Editing a nanobody against UbiT

The target was the ubiquinone biosynthesis accessory factor UbiT: MLLSSPRTLLPKLPLTLVKPVRHMPFGLQSLVLKRVLKAAFKSALDQGDMDFLKQRWLKIEISDADINWFFSCGPRNEILMQKDAQTDVCIRGSLRSFILLAAQKEDPDTLFFQRDLVIEGDTDLGLEIKNLMDSLDLDDLPPELLFAVRSAAEYVTVFS

The starting nanobody, numbered sequentially along its chain: QVQLVESGGGLVQAGGSLRLSCAASGRTDNIFEMAWFRQAPGKEREFVAAVSVLVPPLYADSVKGRFTISRDNAKNTVFLQMNSLKPEDTAVYYCAASSAFTNPEDPDSYDYWGQGTQVTVSS

The predicted pose of the binder on its target:
Amino acid sequence: MLLSSPRTLLPKLPLTLVKPVRHMPFGLQSLVLKRVLKAAFKSALDQGDMDFLKQRWLKIEISDADINWFFSCGPRNEILMQKDAQTDVCIRGSLRSFILLAAQKEDPDTLFFQRDLVIEGDTDLGLEIKNLMDSLDLDDLPPELLFAVRSAAEYVTVFS
Amino acid sequence: QVQLVESGGGLVQAGGSLRLSCAASGRTDNIFEMAWFRQAPGKEREFVAAVSVLVPPLYADSVKGRFTISRDNAKNTVFLQMNSLKPEDTAVYYCAASSAFTNPEDPDSYDYWGQGTQVTVSS
């Protein structure tokens, strides 16, 4: 019973919730994540701020969850996702690091300088990705997503 | 593979200046960071300065205002202009490069290292 061992599971709850995702069929992962990312990056997509990804592939590697996601931007400014792709630029880090980044609980530069995030690959793409992260506005998120991201960030801050 | 060759070291009197160069060859189009480290006899290698694609240059507190790091992207060369040199600056200076952007002050962030150039500052 989950509630019978809450103290044992609390420090690792985010990983416990995320690790099963790697076992889901890719089609389900893609459906859900594309909708979330479309909502989160709606303004950037509408303004053409993600055009640098067209015909290029970004790998997101969440190393402690064994999750590898490959994203691109399509000709109609839609999020593209594939099970595997040639990687032009990679962002790698822990689940904790990505949660803190998404919730803006840490400045991206701080996360990189602490080795909590790493960028490698094409340096021009790396710069564009960095600029996109620096420009992210949480106020553009749907309220339910913003609540989920902030709740996860509070949890990892308390139990990290 | 990236190869780094330092030059410009030598003997100089205190208060003097030297300019170190580090020429990078090989695949340099994915290098995010280049840096200078130094190591005096019997001491650990310490960070001096870094230049990055993504952030402004960073300096160790002990050299701020005296040293300037710069990069000539056309020639894949990094320079360290060292002014107002002190005997405490005496060390072997190493050039380093990284194919990833992460902590620029940590030597473990760097994949490639030069063989070093001696700088000796006499009092």

Every structure and binding outcome here was predicted, and nothing was measured.

The first round made N30T and L54K in the starting design, which served as the initial reference. The binder's N30, in CDR1, grazed the target's G121 and T123, while L54, in CDR2, rested against target L127. In the prediction, the change seemed to hurt badly. No reliable pose emerged. A charged lysine may have been a poor partner for that leucine, though N30T could also have been responsible.

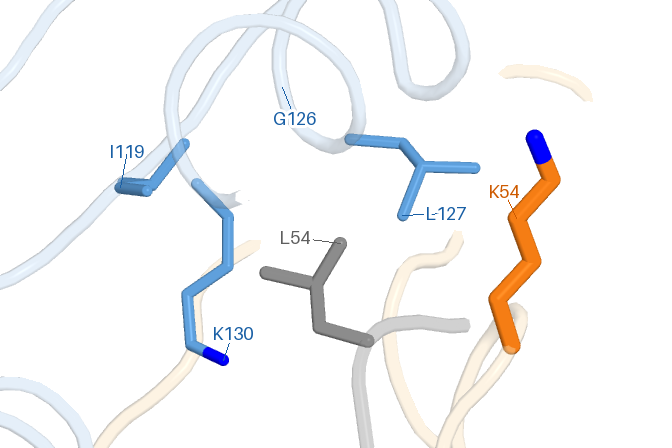
L54K laid onto the reference pose near target I119, G126, L127 and K130, with the old side chain gray, the new one orange and the target blue. In every panel, a dashed line is a polar contact in that particular model; some don't hold up in repeat predictions, and the text doesn't count them.

Round two tried V55G and F101L. V55, in CDR2, leaned on target F113, and F101, in CDR3, lay against F112 and F113 while forming a backbone hydrogen bond with I119. What happened to predicted binding was that it fell sharply. The model could not place this variant with confidence. Both edits took nonpolar bulk away from the target's phenylalanines, which may have been too much to lose at once.

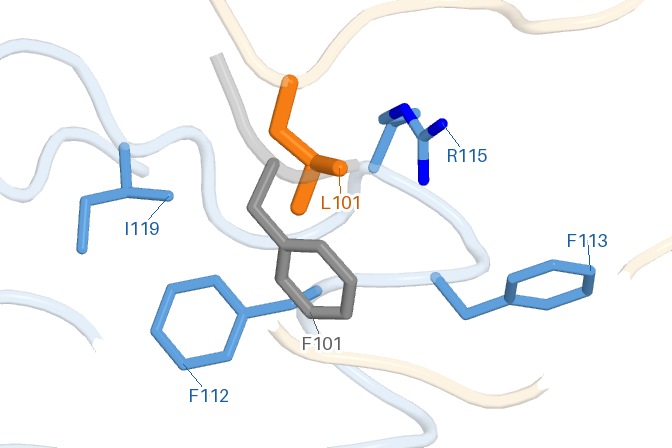
F101L beside target F112, F113, R115 and I119.

Round three paired F101L with V53A, shortening a CDR2 valine that sat against target T123. Predicted binding went down. L101 kept the backbone bond to I119 and touched F112, R115 and I119, but A53 only brushed L127. CDR3 also lost hydrogen bonds to the backbone of F112 and F113, along with P104's contact with F113. New CDR1 contacts at D122 and T123 apparently did not make up the difference.

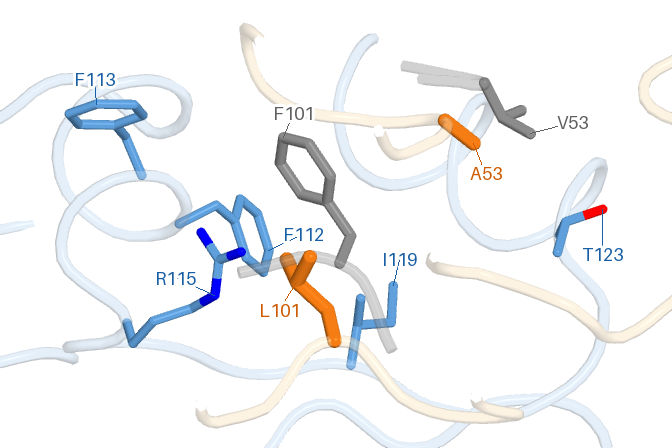
F101L and V53A with target F112, F113, R115, I119 and T123.

Next came D29S and P104D. The binder's D29 hydrogen-bonded to target T123 through its backbone, and P104, in CDR3, lay against F113. The pair greatly weakened modelled binding to the target. There was no trustworthy pose to inspect. One plausible cause was trading a rigid, nonpolar proline for a negative charge beside an aromatic ring.

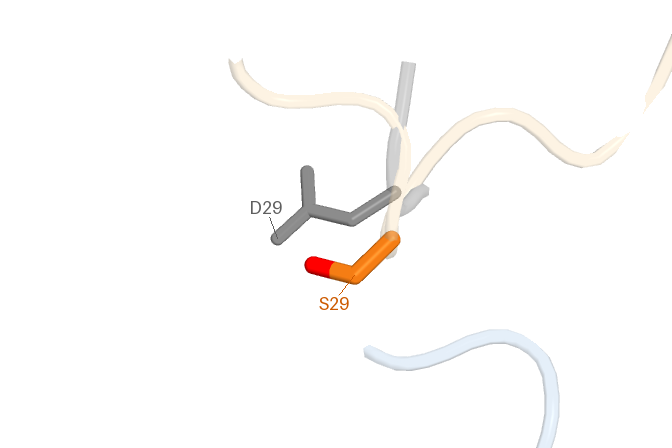
D29S, with no target residue near enough to be drawn.

Round five introduced N30I and S99I. Both old residues were marginal, with N30 skimming target G121 and T123, and S99, in CDR3, skimming I119, E120 and G121. The change seemed to do nothing to predicted binding. The isoleucines touched the same residues just as lightly, so their extra hydrophobic surface probably found little to cover.

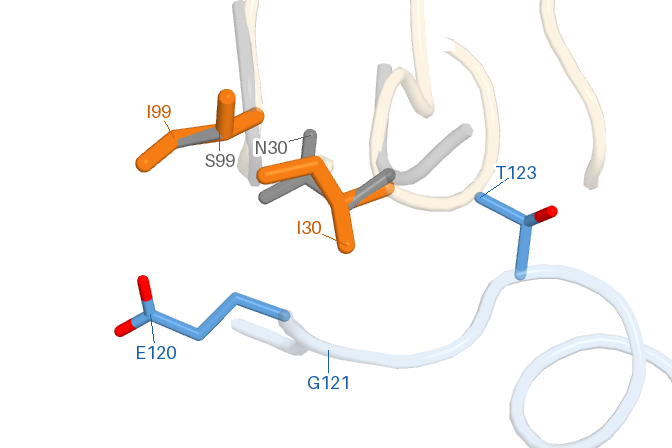
S99I and N30I near target E120, G121 and T123.

Round six combined F32W with F101L. F32, in CDR1, lay across target I119, E120, G121, T123 and G126, and F101 held F112, F113 and the backbone of I119. Computed binding went up, and this variant became the reference. W32 covered much the same surface and added a hydrogen bond to the backbone of G121, something tryptophan's ring NH can offer and phenylalanine cannot. L101 touched F112, R115 and I119, keeping its backbone bond, and the binder's E33 gained a salt bridge to R115. Some contacts went, including L54's with L127. Since F101L had also appeared in two weaker variants, tryptophan was the tempting explanation, but neither edit was tested alone.

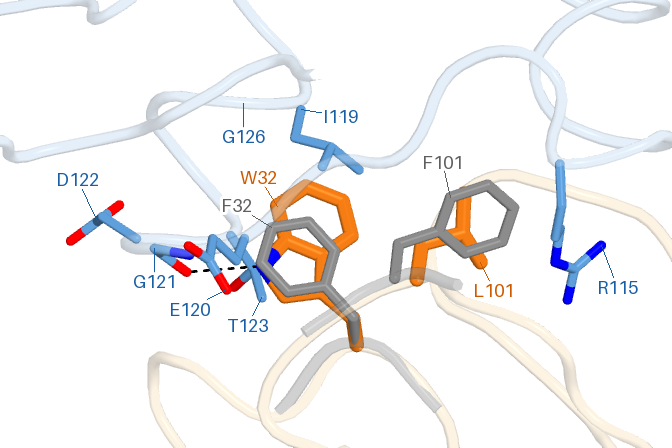
F32W and F101L, with the old binder laid onto the new pose, near target R115, I119, G121, T123 and G126.

Round seven made I31L and P56S. I31, in CDR1, had only slight contact with target T123, while P56, in CDR2, sat against F113. Predicted binding dropped. L31 stayed as peripheral as before, but S56 hardly reached F113, and the binder's A100 lost touch with E120. A small polar serine probably covered the phenylalanine less well than the proline ring had.

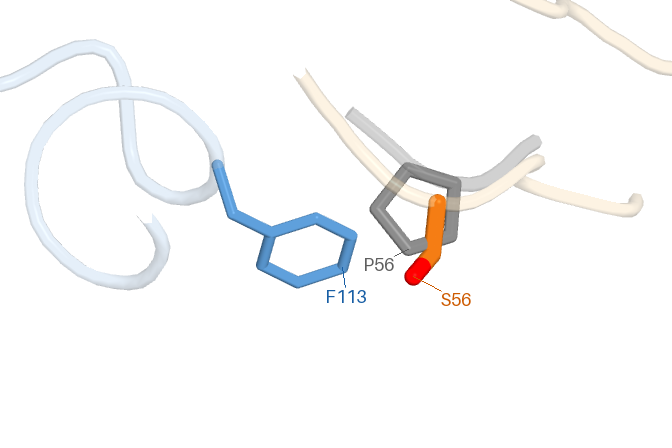
P56S next to target F113.

Round eight brought D29S together with E105L. D29 bonded to target T123 through its backbone and sat near the like-charged D122, and E105, in CDR3, had no consistent partner. The edits left modelled binding essentially unchanged. S29 kept the backbone bonds, which need no particular side chain, and L105 made no lasting contact. Removing the charge near D122 brought no evident benefit. This tolerance of serine also cast more suspicion on P104D in round four, although the reference had changed since.

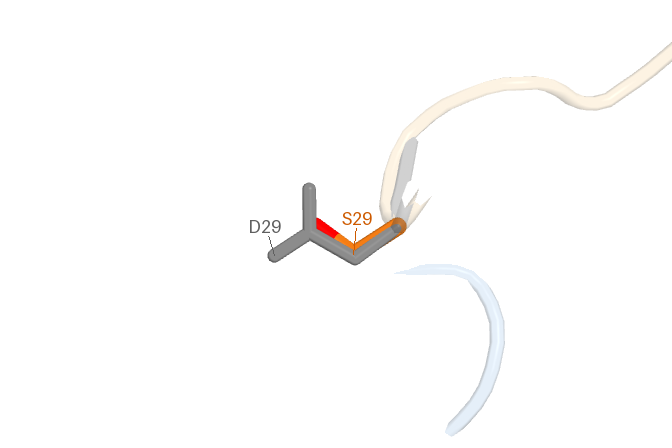
D29S, shown without target residues because none lies close enough.

In round nine the edits were V53T and T102M. V53 now touched target T123 and L127, and T102, in CDR3, made a backbone hydrogen bond to R115. The change seemed to make little difference to predicted binding. T53 retained only L127, while M102 kept the backbone bond and reached target V118. A small loss and a small gain may have cancelled, or neither may have mattered much.

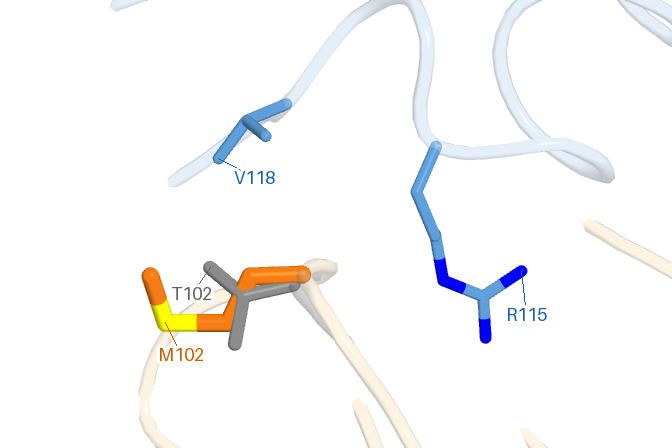
T102M beside target R115 and V118.

Round ten tested D29L and W32E. D29 held target T123 through its backbone, and W32 spread over I119, E120, T123 and G126 while bonding to G121. What happened to predicted binding was that it plunged. No dependable pose was found. Glutamate likely did much of the damage, since it removed a broad ring and put a negative charge near the target's E120 and D122, but D29L was not tested separately.

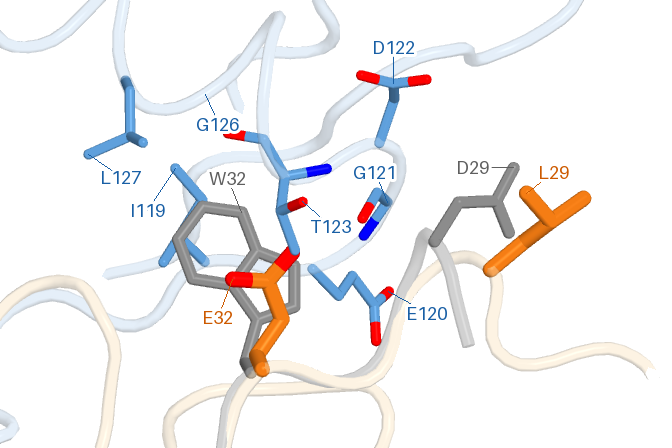
W32E and D29L laid onto the reference pose, near target I119, E120, G121, D122 and T123.

Round eleven made V55E and E105V. V55 nestled against target F112 and F113, whereas E105 had no stable contact. Computed binding went down. E55 gave up both phenylalanines and ended up near the target's D109, and its neighbor P56 lost F113 as well. V105 still found no partner. Lost hydrophobic packing and repulsion between two acids were the likely reasons, consistent with the poor result when glycine occupied position 55.

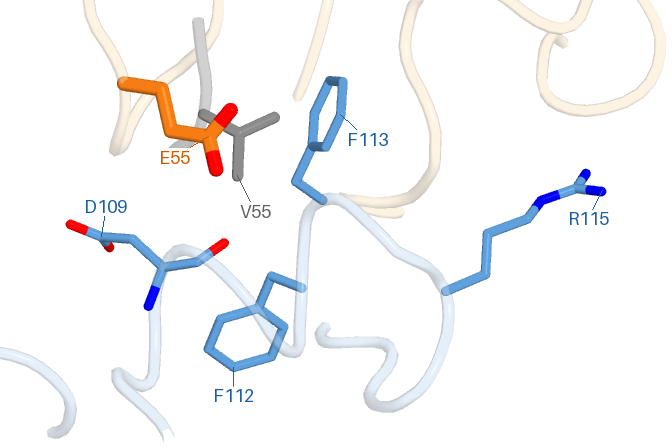
V55E among target D109, F112, F113 and R115.

Round twelve tried W32H and A100F. W32 covered the target surface around G121, and A100, in CDR3, sat against E120. Together they severely weakened predicted binding to the target. The variant had no convincing pose. Histidine is smaller and more polar than either phenylalanine or tryptophan and may have covered too little, while a bulky ring at 100 may not have fitted.

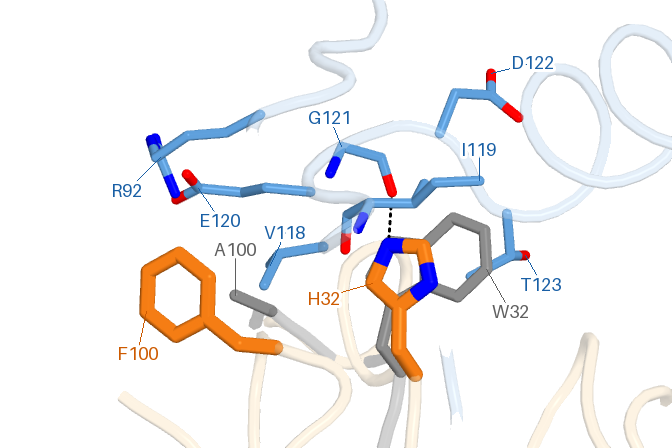
W32H and A100F near target V118, I119, E120, G121 and T123.

Round thirteen introduced T102Y and E105T. T102 had just its backbone bond to target R115, and E105 made no regular contact. The change seemed to help in the prediction, and the variant became the new reference. Y102 preserved the bond and lay against target V118, while T105 stayed unengaged and A100 lost its contact with E120. An aromatic ring may have covered V118 better than flexible methionine did. However, methionine had reached the same residue without a net gain, so the contacts alone did not explain the result, and E105T may have contributed.

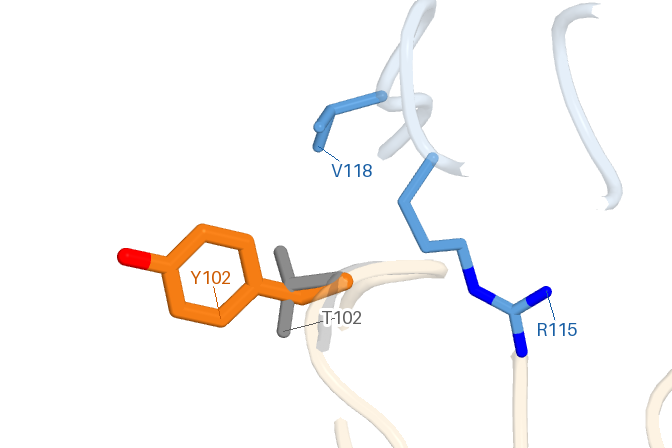
T102Y beside target R115 and V118.

Round fourteen made N30S and L101R. N30 lightly touched target G121 and T123, and L101 sat among F112, R115 and I119, with a backbone bond to I119. Modelled binding fell steeply. S30 remained marginal, and R101 kept F112 and I119, but R115 lost its contact with position 101, its salt bridge with E33 and its bond with Y102. V53 also let go of L127. The new arginine probably repelled the target's own, undoing several interactions at once.

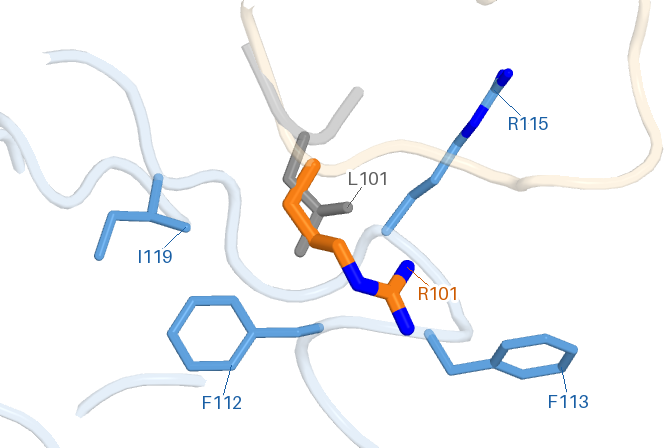
L101R with target F112, F113, R115 and I119.

Round fifteen tried V53P and S99P. V53 rested on target T123 and L127, and S99 brushed E120 and G121. Predicted binding stayed put. P53 only grazed L127, P99 remained peripheral, and Y102 lost its bond to R115. Meanwhile the binder's W32 and L54 both picked up L127, which may have compensated.

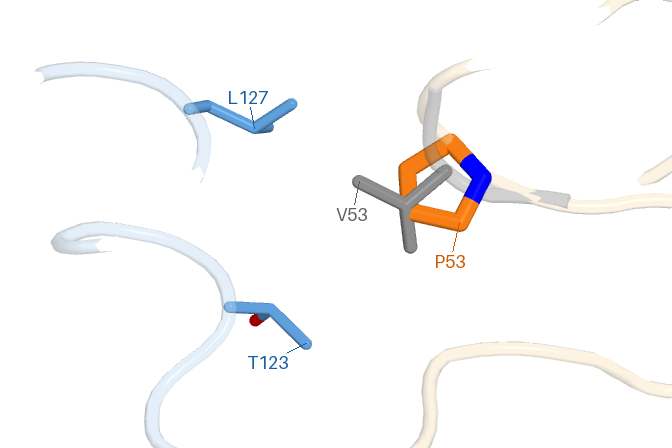
V53P near target T123 and L127.

The best design overall was the one from round thirteen, carrying F32W, F101L, T102Y and E105T. It was predicted to bind far better than the start, with moderate confidence in the modelled interface.

Its sequence was: QVQLVESGGGLVQAGGSLRLSCAASGRTDNIWEMAWFRQAPGKEREFVAAVSVLVPPLYADSVKGRFTISRDNAKNTVFLQMNSLKPEDTAVYYCAASSALYNPTDPDSYDYWGQGTQVTVSS

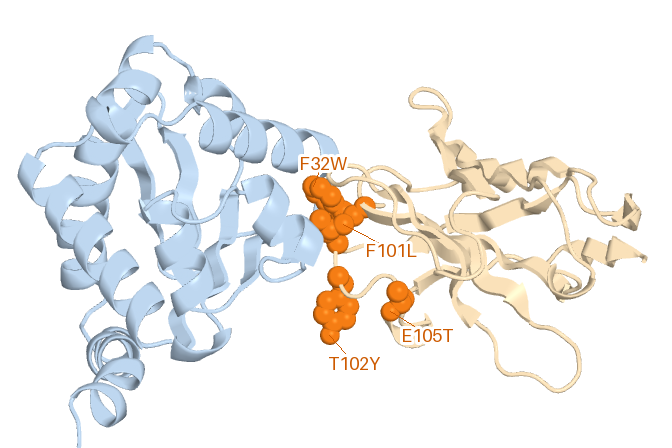
The whole final complex, with the target pale blue, the binder pale orange and side chains that differ from the start as orange spheres.

For this target, the predictions favored a large aromatic at binder position 32, with tryptophan lying over I119, E120, T123 and G126 and bonding to the backbone of G121. They favored nonpolar CDR2 residues, with V55 and P56 covering the target's F112/F113 patch, L54 against F112 and K130, and V53 or a similarly sized residue near L127. In CDR3, the preferred combination was leucine at 101, keeping the backbone bond to I119, and tyrosine at 102 against V118. The target's R115 was met by the acidic E33, the backbone of Y102, and the side chains of L101 and P104. Position 29 worked through its backbone, while 30, 99 and 105 offered little direct contact.

Because edits came in pairs, the warnings are inferences, but the predictions disfavored a positive charge at 101, acids at 32, 55 or 104, and lysine at 54. They also argued against shrinking the side chains at 32, 55 and 56 or crowding position 100.